Designing a minibinder for a transcobalamin-like C-terminal domain

The target is a bacterial protein containing a transcobalamin-like C-terminal domain. Its site is a surface of strands and loops rich in aromatic residues and serines, and the binder is a 72-residue miniprotein. Every structure here is computed, and every verdict on binding is inferred from those models rather than measured.

Target sequence: MDLVTVQITGGPSTSVAWTQGMNVQQAMELAYVAINNSQQFTYALQYYGSYGYLVMMINETYDSFFSSSAPYWYWELLVNGQPSSLGIDSEILNPGDEVTFQFSQYSANLHSKSSLQVKFDNQLKRD

Starting binder: DEEAIYEAIKGSVLEDEDGNELVVDDDTTVTYDPDTRILNVEKGDQLFILKVEIENGEIKFTLLRMLKKKSN

The predicted pose of the binder on its target:
Amino acid sequence: MDLVTVQITGGPSTSVAWTQGMNVQQAMELAYVAINNSQQFTYALQYYGSYGYLVMMINETYDSFFSSSAPYWYWELLVNGQPSSLGIDSEILNPGDEVTFQFSQYSANLHSKSSLQVKFDNQLKRD
Amino acid sequence: DEEAIYEAIKGSVLEDEDGNELVVDDDTTVTYDPDTRILNVEKGDQLFILKVEIENGEIKFTLLRMLKKKSN
Repeated sequence: MDLVTVQITGGPSTSVAWTQGMNVQQAMELAYVAINNSQQFTYALQYYGSYGYLVMMINETYDSFFSSSAPYWYWELLVNGQPSSLGIDSEILNPGDEVTFQFSQYSANLHSKSSLQVKFDNQLKRD
Repeated sequence: DEEAIYEAIKGSVLEDEDGNELVVDDDTTVTYDPDTRILNVEKGDQLFILKVEIENGEIKFTLLRMLKKKSN
């Protein structure tokens, strides 16, 4: 039987049956049933249209999109230890894949941050 | 102020964790919600979600998430 693993860093973990064409959202739905047999596992999704669904909450821990100040936290999707930029409904899984949700701090993450360059407008200095 | 935020991000280069770049230019859709201070920067198949803060009189942007569109 082919399996995939769904794990929450610092939280529950289980393996579920893999089927051809399975995405992360489908794996989470199977993990929801399996884990809640003995441990709490709840989640909420945020829809971003053509970008798909992201996890905004696991076990009452919400991302900090609406926080007034840093540090900002979010539920990071990793597949085999590699960050994913796809919605959970778009990330297709292979047998043996390990899906991890990690509550990550933007400034503390090991992967590269986006760099913001505030354009220096030299119009004030053209004279 | 929404106009000041646009001027601050105009011409910036945003990079995802894979090094893919988005240059904020005339083809970029930038929308700002002042109630949440969330700035959406969208170009092509990428969406960058930023938080806007004012620190010491300067506008600061923090990347919250980057997303790519679903494959059709």

At the outset, the binder lays its strands against target Y48, Y51, L54, F65, Y72 and Y74. Each variant is made from the current lead, initially this starting binder, and compared with it. Edits always refer to binder residues.

1. What does R65->Q do in the binder's sixth strand? It is predicted to be tolerated, and the lead stays. Arginine packs against target L54 and Y74, while glutamine keeps only L54. The binder shifts, and its L14 leaves target L116. The positive charge appears dispensable.

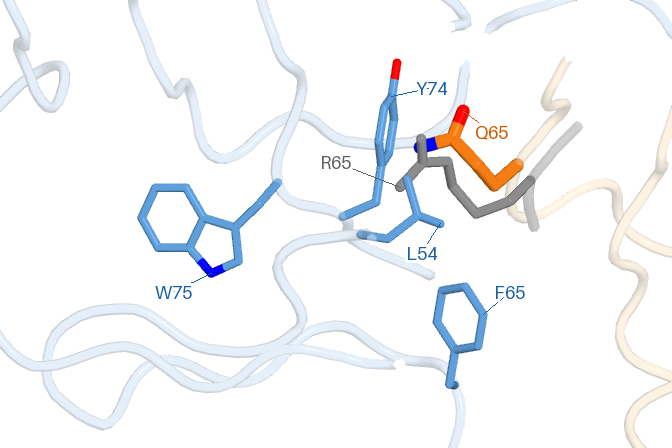
R65->Q beside target L54, F65, Y74 and W75, with the old side chain gray, the new one orange and target residues blue. Dashes in these pictures mark polar contacts in a single prediction; only those that persist from model to model count as bonds in the text.

2. How does E53->Y fare in the fifth strand? The predicted outcome is neutral, so the edit is set aside. Glutamate hydrogen-bonds to target Y72 and rests against it, whereas tyrosine finds no stable partner. That hydrogen bond seems to contribute little, perhaps because water can take its place.

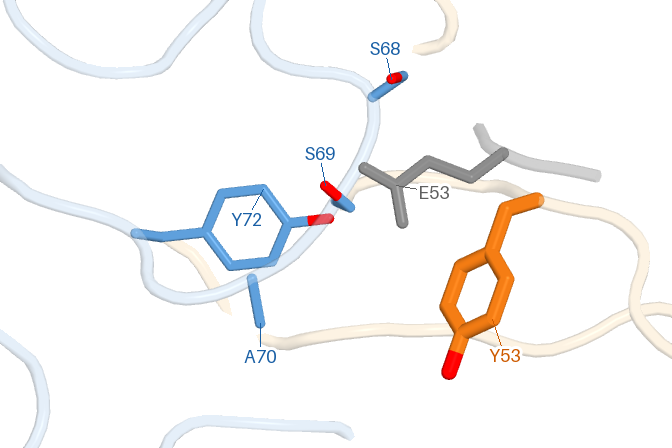
E53->Y near target S68, S69, A70 and Y72.

3. What follows from K69->I, in the loop at the binder's end? This is predicted to be tolerated, without displacing the lead. Both residues lie against target S50 and Y51, which suggests that isoleucine can stand in for the hydrocarbon stem of lysine.

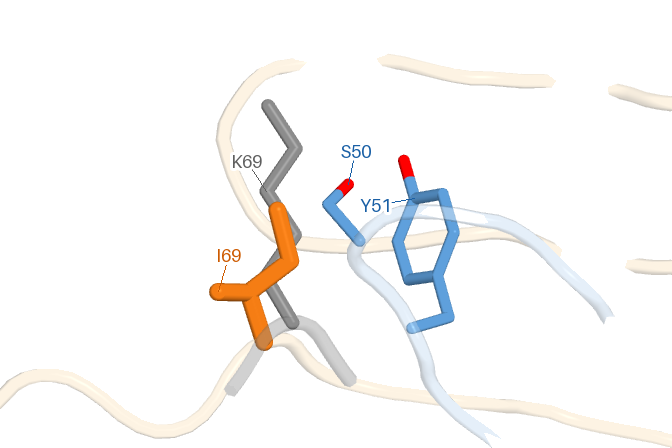
K69->I with target S50 and Y51.

4. Does L14->N, in the first strand, make a difference? Little is predicted to change, and leucine stays. It packs on target L116, while asparagine, in a shifted pose, touches target V118 and hydrogen-bonds to its backbone. A polar contact apparently replaces a nonpolar one at no net cost.

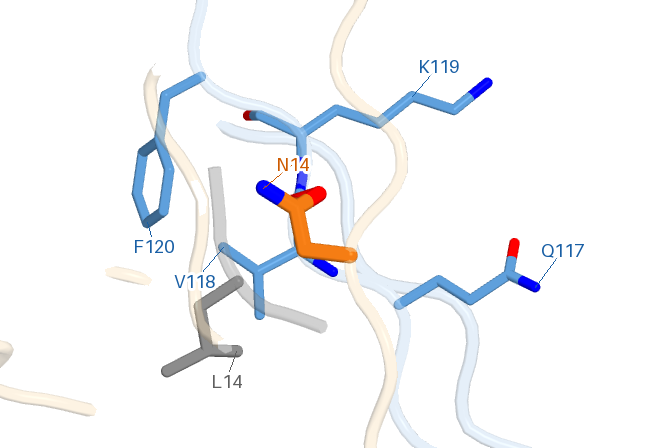
L14->N near target Q117, V118, K119 and F120, with the old binder laid onto the new pose.

5. What happens with K10->E, D45->A, F61->W and L67->K together? The set is predicted to be damaging and is dropped. In the lead, K10 has no stable contact, D45 grazes target Y51, F61 meets target L116, and L67 nestles among target Y48, Y51 and L54. The variant cannot be placed reliably. A charge in that nonpolar cluster is a plausible cause, but no edit is isolated.

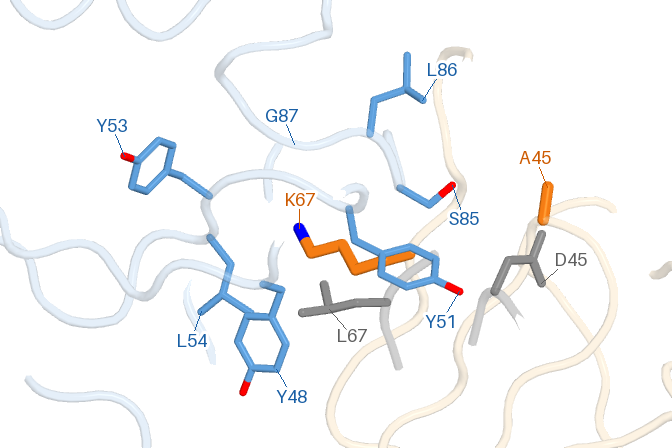
L67->K and D45->A, with target Y48, Y51, L54 and L86 among the residues drawn.

6. Where does L64->V, in the sixth strand, leave the design? About level: it is predicted to be tolerated and is not adopted. Leucine touches target F65 and Y72, while valine touches F65 and Y106. The binder moves, and its L14 loses target L116. The smaller branched side chain still seems able to reach aromatic neighbors.

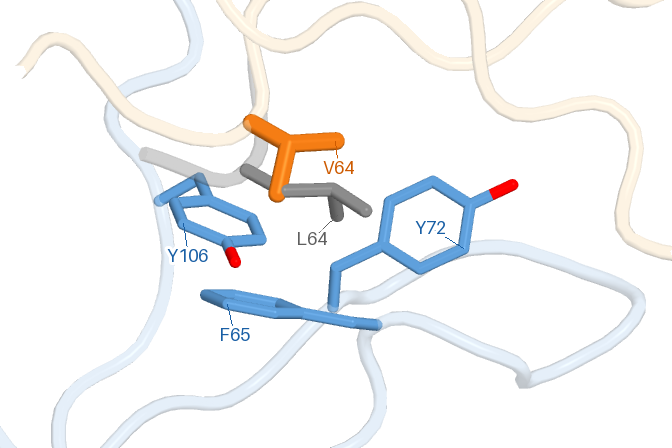
L64->V with target F65, Y72 and Y106.

7. What comes of T36->P, in the loop before the fourth strand? It is predicted to be strongly advantageous and becomes the current lead. Threonine contacts target F66, and proline contacts both F65 and F66. Its nonpolar ring suits aromatic faces and may also stiffen the loop. The gain comes even though the pose shifts, parting binder L14, I38 and I49 from target L116, F66 and F65, respectively.

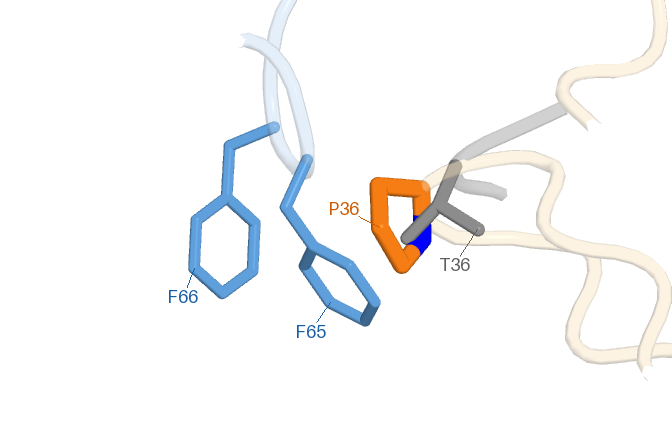
T36->P beside target F65 and F66.

8. How do A8->Q, S12->N, Q46->E and K51->R work in combination? They are predicted to be damaging, and none is kept. Positions 8 and 12 remain marginal, and position 46 loses a backbone hydrogen bond to target Y51. R51 preserves lysine's contacts with target F65, S67 and Y72 and adds a bond to the S64 backbone. As the binder shifts, its first strand pairs with target H111 and K113, but its R37 and E53 lose contacts with target S68 and A70. These mixed changes point to no single cause.

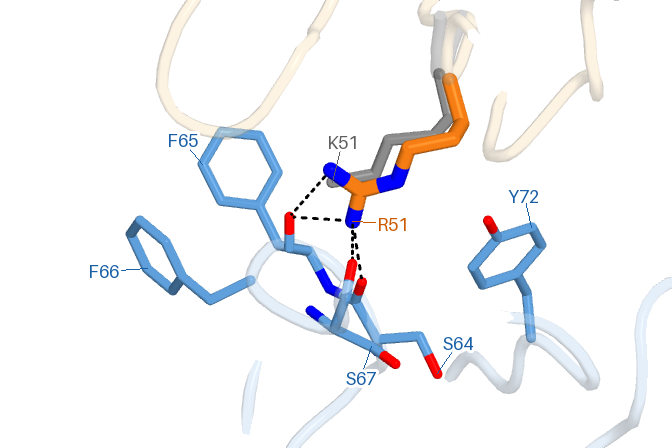
K51->R with target S64, F65, F66, S67 and Y72.

9. What about I38->L, N40->W, N56->Y and K60->Y? The prediction is that they are damaging together, so the lead stands. Position 38 stays on target F65, W40 firms up a faint contact with target Y48, Y56 remains unengaged, and Y60 newly reaches target K119. In the altered pose, binder I49 regains target F65, but binder R37, L47 and E53 lose contacts with target S68, Y48 and A70. The added rings may cost more in fit than they supply.

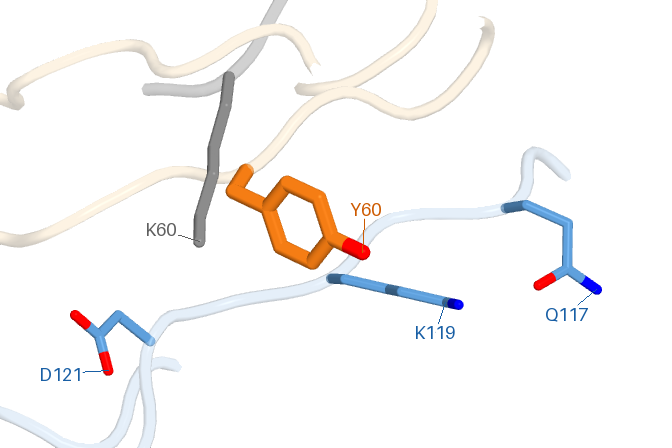
K60->Y near target Q117, K119 and D121.

10. What is the effect of R65->N? A large advantage is predicted, and this variant takes over as the current lead. Arginine by now touches target L54 and bonds to the backbone of target S84, while asparagine packs against L54 and Y74. With the accompanying shift, binder L14 recovers target L116 and binder R37 stops packing on target S68. A short amide may seat the strand better. The longer glutamine brought no gain, although it was tried before P36 was present.

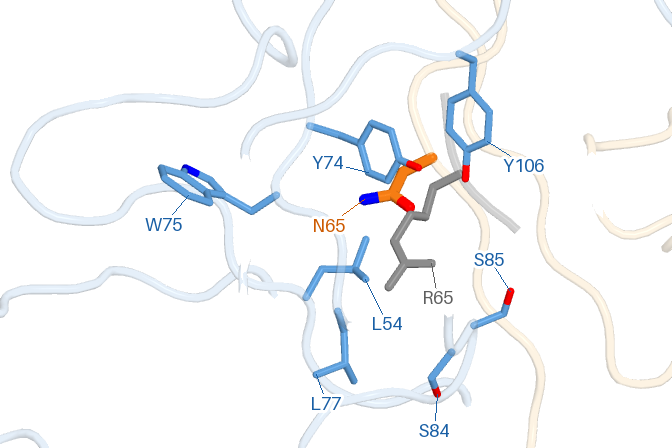
R65->N with target L54, Y74, S84 and Y106 among the residues drawn.

11. How does the binder respond to E21->D, L47->I, L67->A and K69->Y? This group is predicted to be severely damaging and is discarded. E21 has no lasting contact in the lead, but L47 and L67 both lean on target Y48 and Y51, and K69 hydrogen-bonds to target S50. No dependable pose emerges for the variant. Reshaping several residues around target Y51 may undo that patch, though the blame cannot be apportioned.

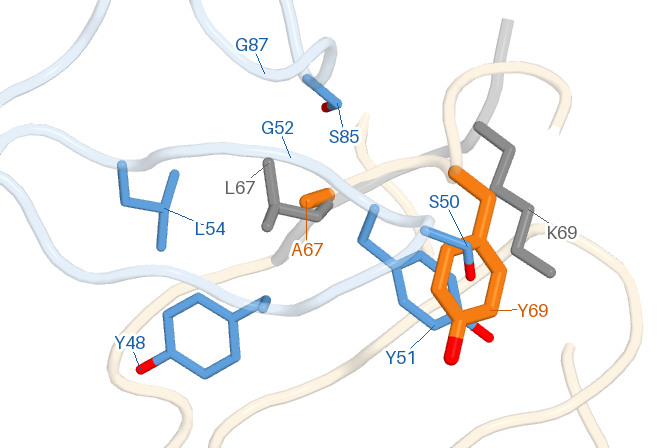
L67->A and K69->Y near target Y48, S50, Y51 and L54, with the variant laid onto the earlier design's pose.

12. What does L64->A bring? Heavy damage is predicted, so leucine remains. It packs against target Y72, whereas alanine only brushes target Y74 and Y106. The binder slides, gaining hydrogen bonds to target S85 and S64 but losing one to S68, and binder N65 leaves target L54. Since valine was tolerated in the starting binder, this position seems to need more bulk than a methyl group.

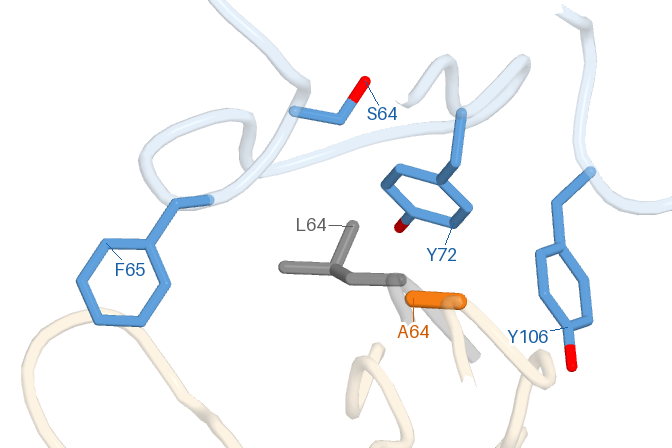
L64->A with target S64, F65, Y72 and Y106.

13. How does L67->F, in the sixth strand, turn out? It is predicted to be damaging and is not carried forward. Phenylalanine keeps leucine's partners, target Y48, Y51 and L54, and adds target Y53, L86 and G87. Yet the pose moves and binder N65 comes off target L54. The ring probably overfills the space, so touching more residues need not mean fitting better.

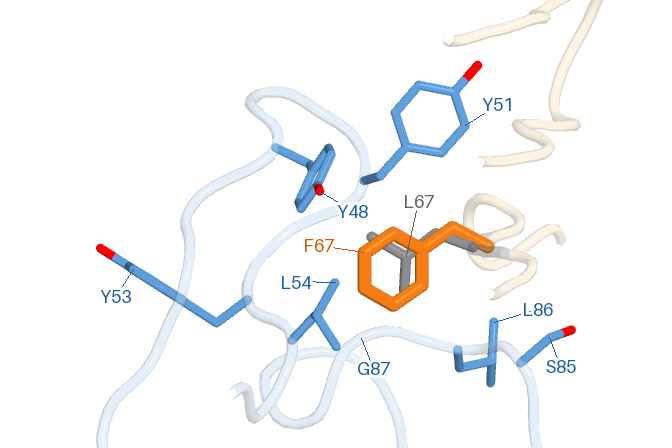
L67->F among target Y48, Y51, Y53, L54, L86 and G87.

14. Does K69->L change matters? It is predicted to be tolerated, leaving the lead in place. Leucine preserves the packing on target S50 and Y51 but cannot make lysine's hydrogen bond to S50. Elsewhere, contacts with target S64 and S85 appear while a bond to S68 disappears. As with isoleucine, a hydrocarbon side chain seems sufficient.

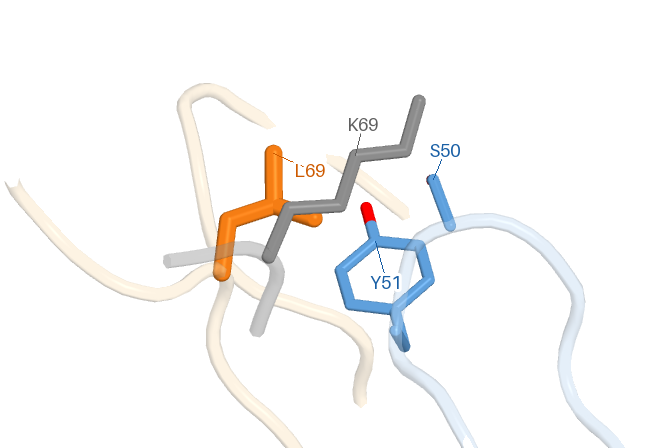
K69->L beside target S50 and Y51.

15. What results from E17->F, in the loop after the first strand? No real change is predicted, and glutamate is retained. It just skims target S107, while phenylalanine spreads across target P83, S84, S85 and Y106. The pose shifts, and binder K51 gains a bond to the target's S64 backbone. The contacts do not explain why this yields no benefit.

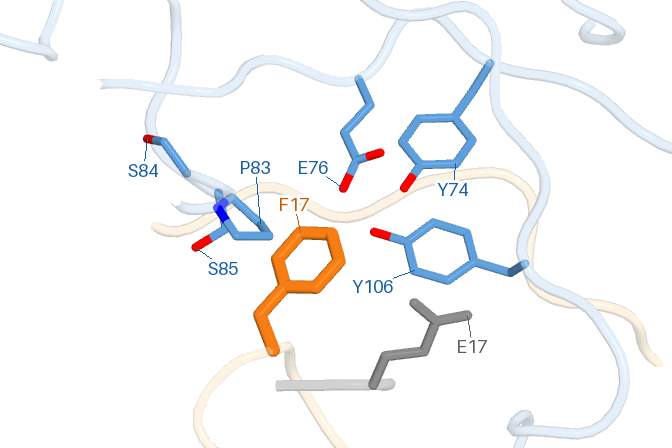
E17->F near target P83, S84, S85 and Y106, with the old binder laid onto the new pose.

16. What do S12->M, V13->I, D18->H and L63->P do jointly? They are predicted to be advantageous, and all enter the current lead. Positions 12, 13 and 18 previously make little or no contact. Now M12 lies along target L110, H111 and S112, I13 pairs backbones with target H111, and H18 meets target P83. P63 keeps leucine's contact with target Y106 and adds A108.

As the binder repositions, its I9 and L14 settle on target L110 and its E15 pairs with target N109, while contacts from binder L14, R37 and N65 to target L116, S68 and L54 lapse. Strand pairing backed by nonpolar packing may explain the gain, but no single edit can be credited.

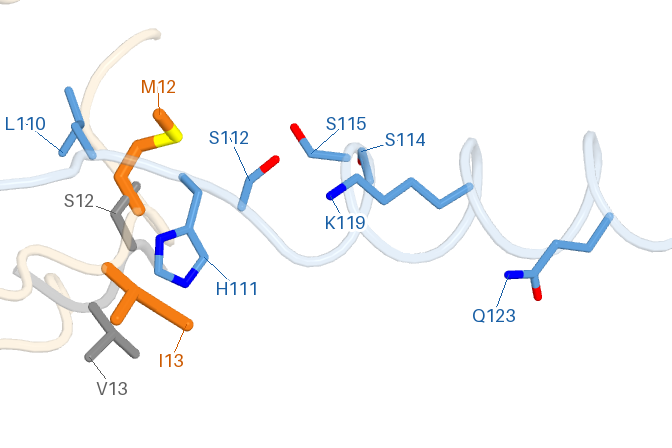
V13->I and S12->M with target L110, H111 and S112 among the residues drawn.

17. Where do L14->G, I38->L, I49->V and N65->K take the design? The combination is predicted to be highly damaging and is rejected. The original residues pack on target L110, F65, Y48 and Y74, respectively, and the variant has no trustworthy placement. Glycine could loosen the paired strand, valine shortens a nonpolar contact, and lysine restores a long charged side chain, but these effects cannot be separated.

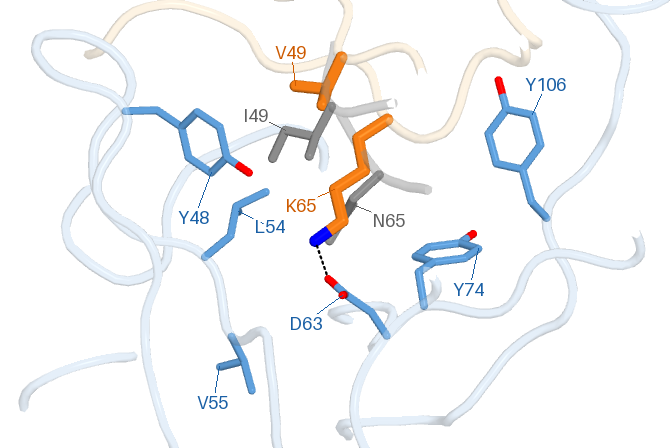
N65->K and I49->V with target Y48, L54, Y74 and Y106 among the residues drawn.

18. What does L67->Y do? By prediction it is very damaging, and the lead is unchanged. Of leucine's partners, target Y48, Y51 and L54, tyrosine retains only L54. Binder L64 and M66 gain contacts with target Y72 and S85, but binder D16 loses target Y106 and A108, and binder E17 approaches the like charge of target E76. As with phenylalanine, the ring seems too large, and its hydroxyl may add to the mismatch.

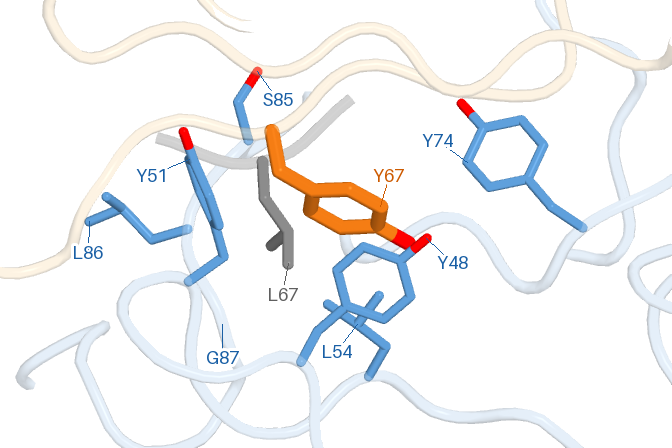
L67->Y near target Y48, Y51, L54 and Y74.

The best design overall is variant 16, which carries S12->M, V13->I, D18->H, T36->P, L63->P and R65->N. It is predicted to be far better than the start, with a confidently modelled interface.

Final binder: DEEAIYEAIKGMILEDEHGNELVVDDDTTVTYDPDPRILNVEKGDQLFILKVEIENGEIKFTPLNMLKKKSN

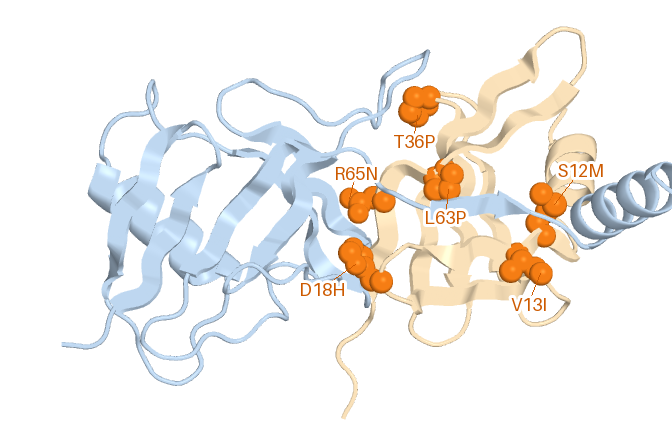
The final complex, with the target pale blue, the binder pale orange and side chains that differ from the start as orange spheres.

So what does this target want from a binder? The predictions favor a close fit to its aromatic surface: proline at binder position 36 against target F65 and F66, a short amide at 65 beside target Y74, a branched nonpolar residue at 64, and leucine at 67 among target Y48, Y51 and L54. With less certainty about individual residues, they also favor a first strand that pairs with target N109 and H111 while nonpolar side chains at binder 9, 12 and 14 cover target L110.

Binder L47 and I49 pack on target Y48, and binder K51 bonds to the backbone of the target's S64 to S67 loop, though none was tested alone. Binder position 69 accepts lysine, leucine or isoleucine, and 17 and 53 each tolerated an aromatic replacement. The models argue against alanine at 64, aromatic rings at 67, and adding bulk merely to touch more of the target.